The target was F-actin-capping protein subunit alpha from Arabidopsis thaliana: MADEEDELLETELSYDQKKEIAKWFFLNAPAGEINYVAKDLKAVLSDEEVYNEAAMEAFPVYNKTHMICLEMPSGAGDVIVSSYSEINENEYLDPRTAQVAIVDHVKQICTKVRPANDEELPSLYIEEYRYALDAEIQRYVSESYPKGMSAVNCVKGKDNEGPGSDFELVVIITAMRLSPQNFCNGSWRSVWNIDFQDESQVLDIKGKLQVGAHYFEEGNVELDAKKDFQDSTIFQSADDCAIAIANIIRHHETEYLASLEVAYSKLPDNTFKDLRRKLPVTRTLFPWQNTLQFSLTREVEKELGLGK

The starting binder was a 124-residue nanobody: ELQLVESGGGLVQAGGSLTVSCAASGFTFSTYAMAWSRQAPGKERELVATITSGGDTYYADTVKGRFTISRDNAKNTLYLQMNSLKPEDTAMYYCAASSPLWRFIEMGEEYDDWGQGTQVTVSG

In silico complex, binder last:
């Protein structure tokens, strides 16, 4: 009467359904953890073709979204993989060295580099502004972001050869801390769009900041905090703009970090009793593995006051 | 590049006093929390004293009332004044720094960077 075989056949997933589920797991891996997810998926998925196709589709999106840093060959430094540096799916500009990194997304390596051609680089006029800003941002990052990386890209108007036209620079700052010995991983990504407006003689500055944390001592808790900023300054020489922009970025990011620390310090221990009670400082274990992982982003952000 | 260089260690008699210092460079010293820790031979590293960017202090019970942590933000220098020293205070003393970036995430007890240490030996 009841047909268990028909019920099993009805629940069997198609090739495309399995692929989309695998892609979902890849794309939702915490920052810096996609290779752990890949290992687990290989162990669970017996279908190698599903795995390979899902990885080939997911890794490029993941890598650009998380702005991963890849070491370029021959000690040339690092490149940040992002939509702002993208020439095509597998090629990413490093404006600091005027090189293009050729990337294997699934292996997460830079296999080789080539010189950028003239069309891939901004004009000498814009490069004066990009270079000055890059220097000021590198100084800020070296002082404030342990092992942090930065890049400054021109994203609009790169053919502008002098005053009279607008152009846009993007500042990327990324830092990651992997602390498996403390059962937590953290990430920072900030992106600042600077619109150099020739007619108004104003710089329009917009920032998007994201802080992530993954706590995994006998459980999985993810924090994802985001903040937007808007500011402006006057259009000046390349050196003066670089100093002003870097000071604006430093101010907003430092103030936001201070607000995160203050919000956290105000939480009583009981606030995290059911969510994250077994903090590293107490060393008392909490059975997180019996509570399936959920993103706690919005509710935790409200309780911590993040996003203000 | 972040650098922490301890100095001022040495041999001292029980009941004596000693000041160790830590010169810091390569980061914005005034925004970092700072700490002293110590490790005696054959023992685990022990947090001795901490000082926040705002100047608030904490001391381990074993040193309360005898040790004083302080900082000079103008000179990028951390100090530990040790009084009434005991043979049990014999250890390598390490300076540590905690970045404001990750302090929120790691809950305050982990310090990102450590110096190479300075030896304090208390005889008697």
């Amino acid at each position: 009467m009841a047909d268990e075989e028909d019920e099993l056949l009805e629940t069997e997933l198609s090739y495309d359904q399995k692929k989309e589920i695998a892609k979902w797991f890849f794309l939702n891996a915490p920052a810096g953890e996609i290779n752990y997810v890949a290992k687990d998926l290989k162990a669970v998925l017996s279908d190698e073709e599903v795995y390979n196709e899902a990885a080939m589709e997911a890794f490029p999106v993941y890598n650009k979204t998380h702005m991963i840093c890849l070491e370029m060959p021959s000690g040339a430094g690092d490149v940040i993989v992002s939509s702002y540096s993208e020439i095509n799916e597998n090629e990413y500009l490093d404006p600091r060295t005027a090189q293009v990194a050729i990337v294997d997304h699934v292996k997460q390596i830079c296999t080789k580099v080539r010189p950028a051609n003239d069309e891939e680089l901004p004009s000498l006029y814009i490069e004066e502004y990009r270079y000055a800003l890059d220097a000021e941002i590198q100084r800020y990052v070296s002082e404030s972001y342990p092992k942090g990386m930065s890049a400054v890209n021109c994203v609009k108007g790169k053919d502008n050869e002098g005053p009279g036209s607008d152009f846009e620079l993007v500042v990327i700052i990324t830092a990651m801390r992997l602390s498996p010995q403390n059962f937590c991983n953290g990430s920072w990504r900030s992106v600042w769009n600077i619109d150099f407006q020739d007619e108004s003689q104003v710089l329009d500055i917009k920032g998007k900041l994201q802080v992530g944390a993954h706590y995994f001592e006998e459980g999985n808790v993810e924090l994802d905090a985001k903040k937007d900023f808007q500011d402006s300054t006057i259009f000046q020489s390349a050196d003066d703009c670089a100093i002003a922009i870097a000071n604006i970025i430093r101010h907003h990011e430092t103030e936001y970090l201070a607000s995160l620390e203050v919000a956290y310090s105000k939480l009583p221990d009981n606030t995290f009793k059911d969510l994250r009670r077994k903090l590293p400082v107490t060393r008392t274990l909490f059975p997180w593995q019996n509570t399936l992982q959920f993103s706690l982003t919005r509710e935790v952000e409200k309780e911590l006051g993040l996003g203000k | 590049e972040l650098q922490l260089v301890e100095s001022g260690g040495g041999l001292v008699q029980a009941g004596g006093s000693l000041t160790v210092s830590c010169a810091a460079s390569g980061f914005t010293f005034s925004t970092y929390a700072m700490a002293w820790s110590r490790q005696a031979p054959g023992k685990e590293r022990e947090l001795v004293a901490t000082i926040t960017s705002g100047g608030d202090t904490y001391y381990a019970d074993t040193v309360k009332g005898r040790f004083t942590i302080s900082r000079d933000n103008a000179k990028n220098t951390l100090y530990l004044q040790m009084n009434s020293l005991k043979p049990e205070d014999t250890a390598m003393y390490y300076c540590a720094a905690s970045s404001p970036l990750w302090r929120f995430i790691e809950m305050g007890e982990e310090y990102d960077d450590w110096g190479q240490g300075t030896q304090v030996t208390v005889s008697g």

The target site combined strands bearing R177, G186, W188 and V211, a helical surface including L257, L260 and E261, and loops carrying P146, N182 and E217. Numbering is sequential along each chain, with no antibody scheme, so any residue above 124 is the target's. Every verdict on binding, like every structure, came from prediction rather than measurement.

The first mutant was Y32D in CDR1, where the tyrosine's partners were unknown because the starting design could not be placed reliably. What Y32D produced was weaker predicted binding. Its placement was uncertain too, leaving no structural explanation, and the start remained the incumbent.

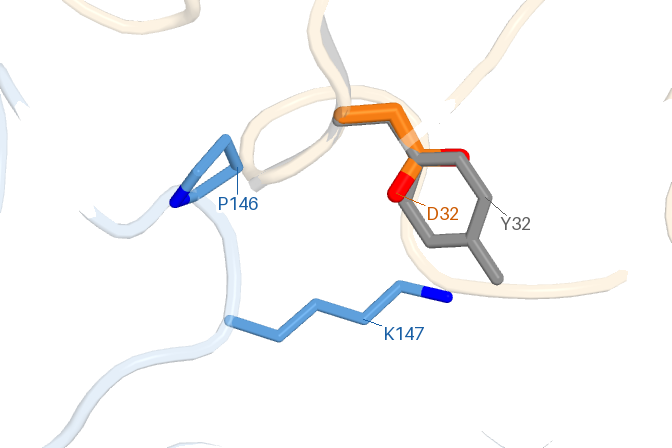
Y32D near target P146 and K147, with the old binder laid onto the new pose, the old side chain gray, the new orange and target residues blue. Only one of the repeated predictions is pictured each time, with dashes for its possible hydrogen bonds; the text counts only contacts that most of the models share.

F104I changed a CDR3 phenylalanine whose contacts were likewise unknown. This variant was expected to bind more strongly, and it became the incumbent. The nanobody now had a credible pose, with I104 against target L257, L260 and E261. A smaller, branched hydrophobe probably fitted that helical surface better than a ring.

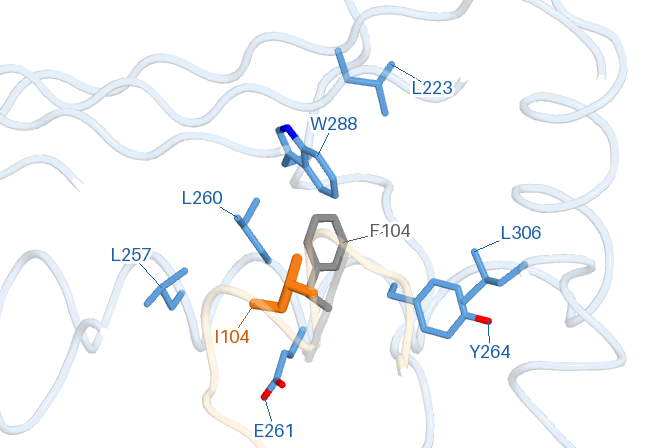
F104I among target residues including L257, L260, E261 and Y264.

L101F replaced a CDR3 leucine nestled against target Y145, W188 and L257. For this binder, it greatly hindered predicted binding and was dropped. No dependable pose emerged, but the ring may have been too large for the space the leucine had filled.

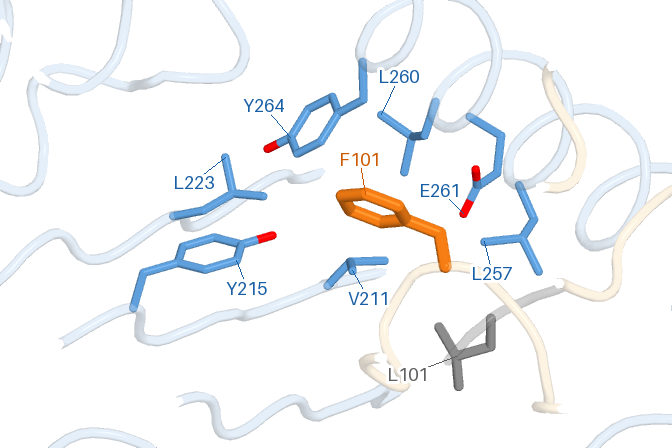
L101F with target residues including V211, Y215, L257 and Y264.

I104D put a carboxylate where isoleucine lay on target L257, L260 and E261. What it produced in the model was far weaker binding, so I104 stayed. The pose became uncertain, plausibly because burying a negative charge beside two leucines and a glutamate is costly.

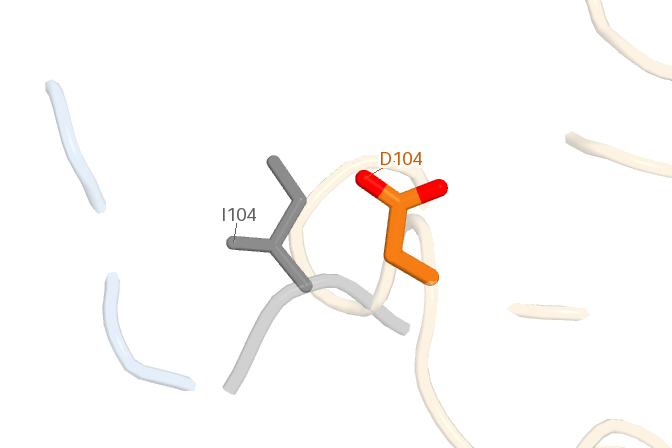
I104D, with the old binder overlaid on the new pose and no target residue near enough to draw.

T28L altered a CDR1 threonine that hydrogen-bonded to target R250 and, backbone to backbone, to E143. The variant was predicted to bind less well than the incumbent and was set aside. It could not be positioned with confidence; a small polar residue may have suited these charged neighbours better than leucine.

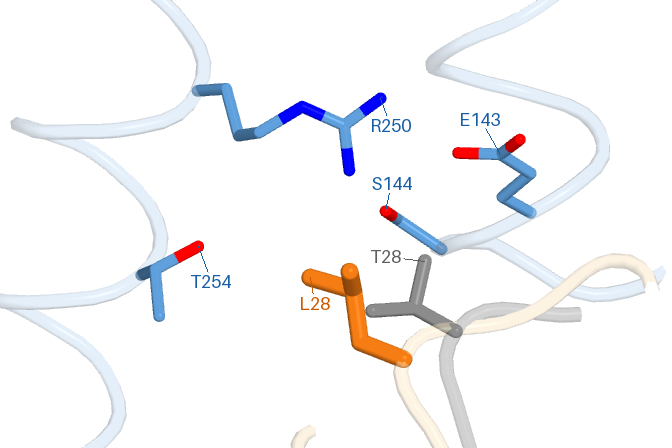
T28L with target E143, S144, R250 and T254.

Y32E replaced the CDR1 tyrosine, which in the incumbent only grazed target E143, S144 and P146. The mutation severely hindered modelled binding and was not kept. The pose was unresolved, and such light contacts hardly explained so large a loss. Since both acids had fared badly here, repulsion from target E143 was one possibility.

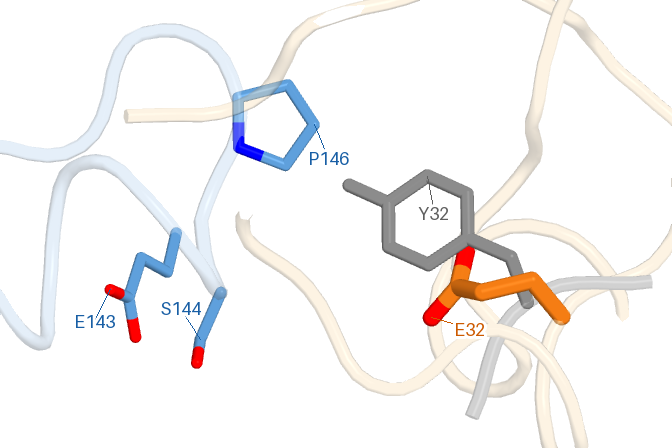
Y32E with target E143, S144 and P146.

E109R reversed the charge of a CDR3 glutamate that had no lasting contact with the target. What it produced was far tighter predicted binding, making F104I+E109R the incumbent. R109 formed a salt bridge with target E217, lay against N182 and hydrogen-bonded to that residue's backbone. The pose also shifted: binder Y32 gained a hydrogen bond to the backbone of target E143, and binder D112 met target P146. Pairing opposite charges probably helped, although the repositioning may have contributed too.

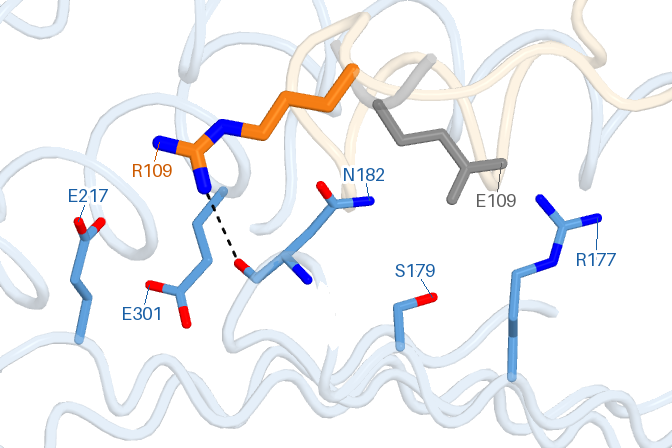
E109R with target R177, S179, N182, E217 and E301.

I105M changed a CDR3 isoleucine that rested on target G186 and V211 while its backbone hydrogen-bonded to Y215. This variant was expected to bind far more weakly than the incumbent and was discarded. No trustworthy pose remained. Methionine is hydrophobic too, so the strand surface presumably favored isoleucine's compact, branched shape over a longer, flexible chain.

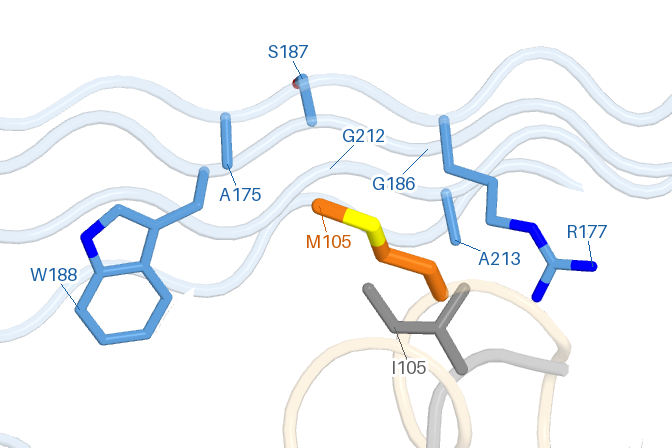
I105M with target residues including R177, G186, W188 and A213.

D113P introduced proline at a CDR3 aspartate with no consistent target partner. For this binder, it was roughly neutral for predicted binding, and the incumbent stood. Proline found no partner either, while binder F27 lost its packing against target E143, T28 its hydrogen bond to R250, and D112 its contact with P146. Those interactions therefore seemed dispensable in this background.

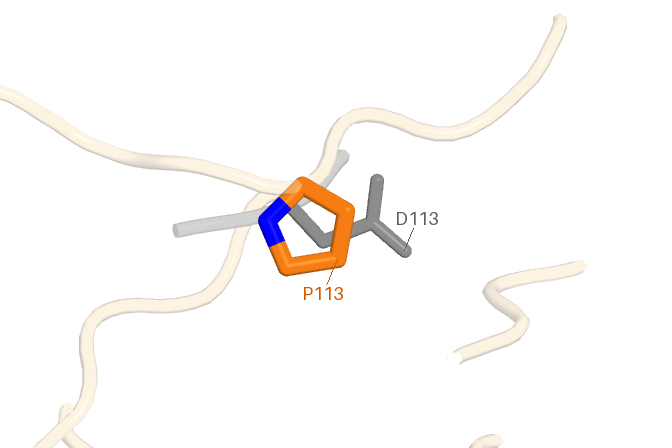
D113P, with no target residue close enough to be shown.

L101G removed the side chain lying against target Y145, W188 and L257. What resulted was much weaker computed binding, so leucine was retained. The model gave no reliable placement. Glycine likely left a cavity and loosened the loop; together with L101F, this suggested a space with a narrow tolerance for size.

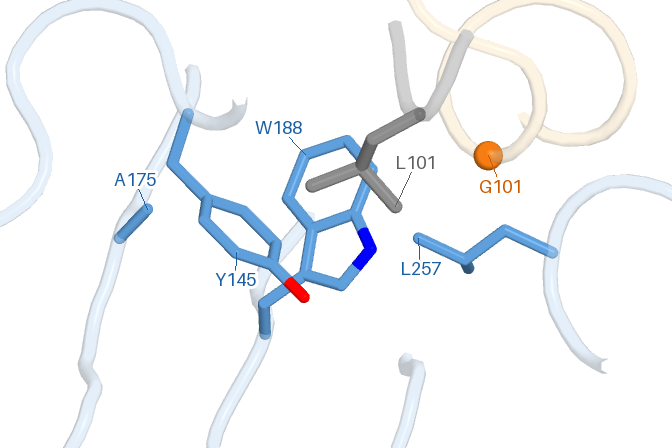
L101G with target Y145, A175, W188 and L257.

D113Y put an aromatic ring in place of the unengaged CDR3 aspartate. The variant was predicted to bind more strongly than the incumbent, and the mutation was carried forward. Y113 settled against target P146, while binder P100 gained contact with target L257 and binder E106 with target C184. Aromatic rings pack well on proline, and since removing the charge with D113P had brought no gain, the added packing was the likelier cause.

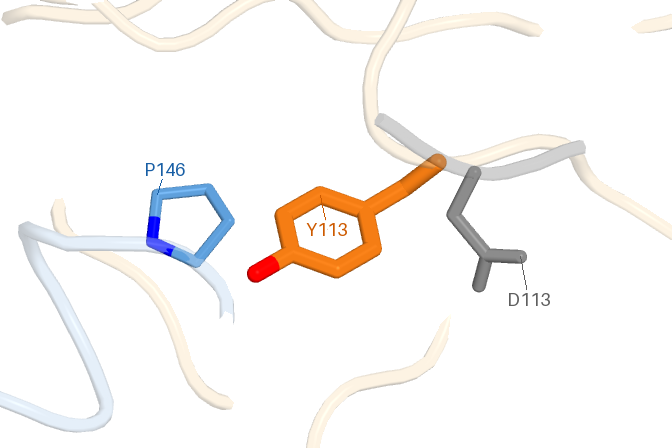
D113Y with target P146.

I104R placed a long, positive side chain where isoleucine now touched target L257, L260, E261 and Y264. It sharply hindered predicted binding and was rejected. No convincing pose survived, despite the possibility of pairing with E261. With either charge faring poorly, this patch appeared to prefer a compact hydrophobe.

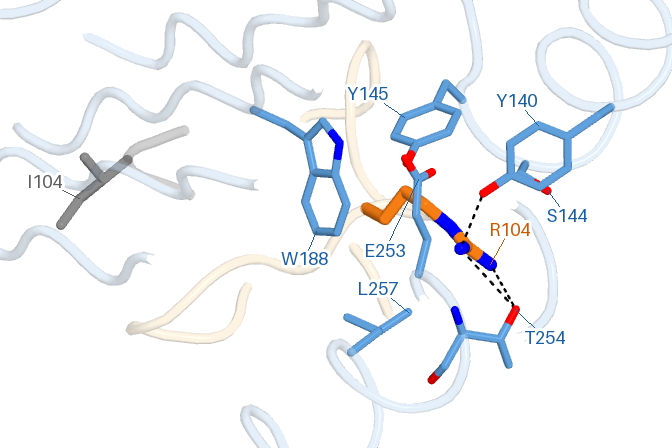
I104R, with the old binder overlaid on the new pose, near target residues including Y145, W188, E253 and L257.

W102T shrank a CDR3 tryptophan that spread across target P146, A175, M176, R177 and G186. What it produced was far weaker modelled binding, leaving the incumbent in place. The mutant's position was uncertain, but threonine presumably could not cover the stretch from loop to strands that the indole had spanned.

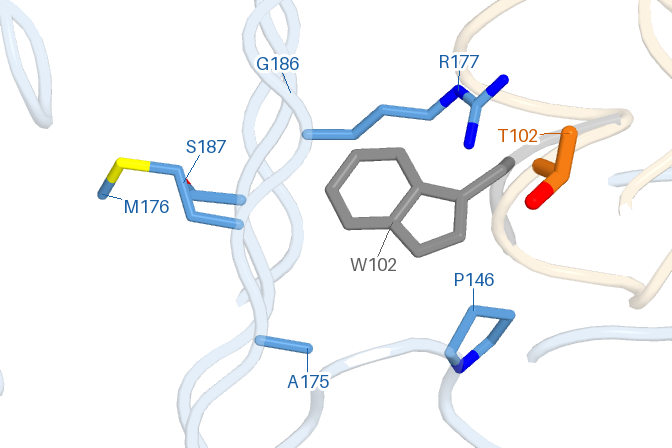
W102T with target P146, A175, M176, R177, G186 and S187.

E106W replaced a CDR3 glutamate that formed a salt bridge with target R177, hydrogen-bonded to S179 and touched C184. The variant was expected to bind much more weakly than the incumbent and was not adopted. Tryptophan lay against the same residues without the polar bonds, and the pose moved. Binder I105 lost its hold on target G186, V211 and Y215. New packing of binder Y32 on target E143, and of binder M107 on target E303 and L304, apparently could not compensate.

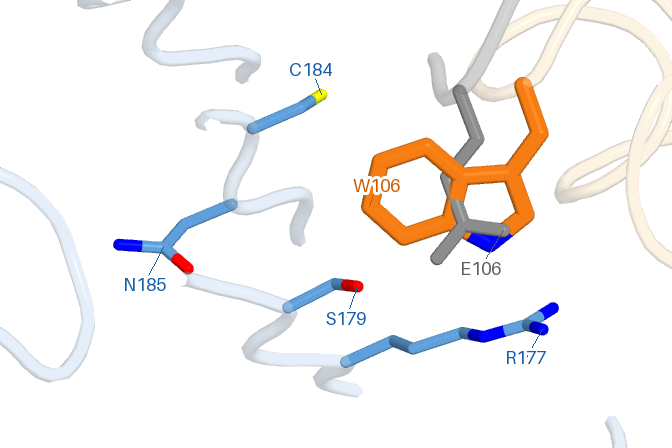
E106W with target R177, S179, C184 and N185.

The best design was F104I+E109R+D113Y, predicted to bind far better than the start, with moderate confidence in its interface: ELQLVESGGGLVQAGGSLTVSCAASGFTFSTYAMAWSRQAPGKERELVATITSGGDTYYADTVKGRFTISRDNAKNTLYLQMNSLKPEDTAMYYCAASSPLWRIIEMGREYDYWGQGTQVTVSG

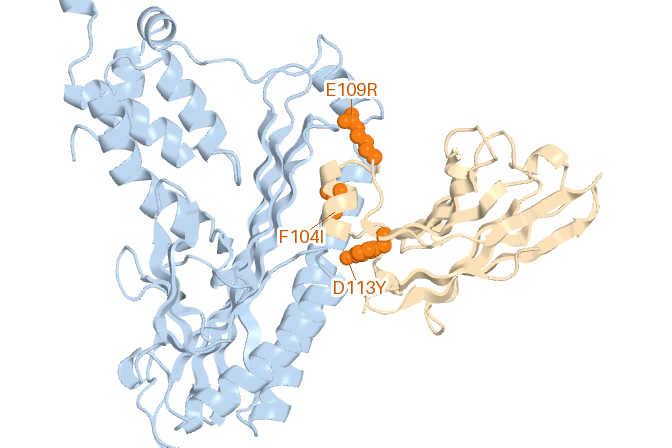
The whole final complex, with the target pale blue, the binder pale orange and the side chains changed by F104I+E109R+D113Y as orange spheres.

Against this target, the predictions favored an interface carried by CDR3, with hydrophobes of particular shapes at its centre: leucine at 101 against target Y145, W188 and L257, a broad tryptophan at 102 across the strands, and branched isoleucines at 104 on the helix and 105 over G186 and V211. Around these they favored complementary charges, with binder E106 facing target R177 and binder R109 facing target E217, plus tyrosine at 113 on target P146. Binder R103 also paired with target E261, though its contribution went untested. In CDR1, T28 and Y32 were preferred to the replacements tried. The predictions argued against acids at 32, either charge at 104, resizing 101, shrinking 102, a flexible methionine at 105, and trading the polar bonds at 106 for bulk.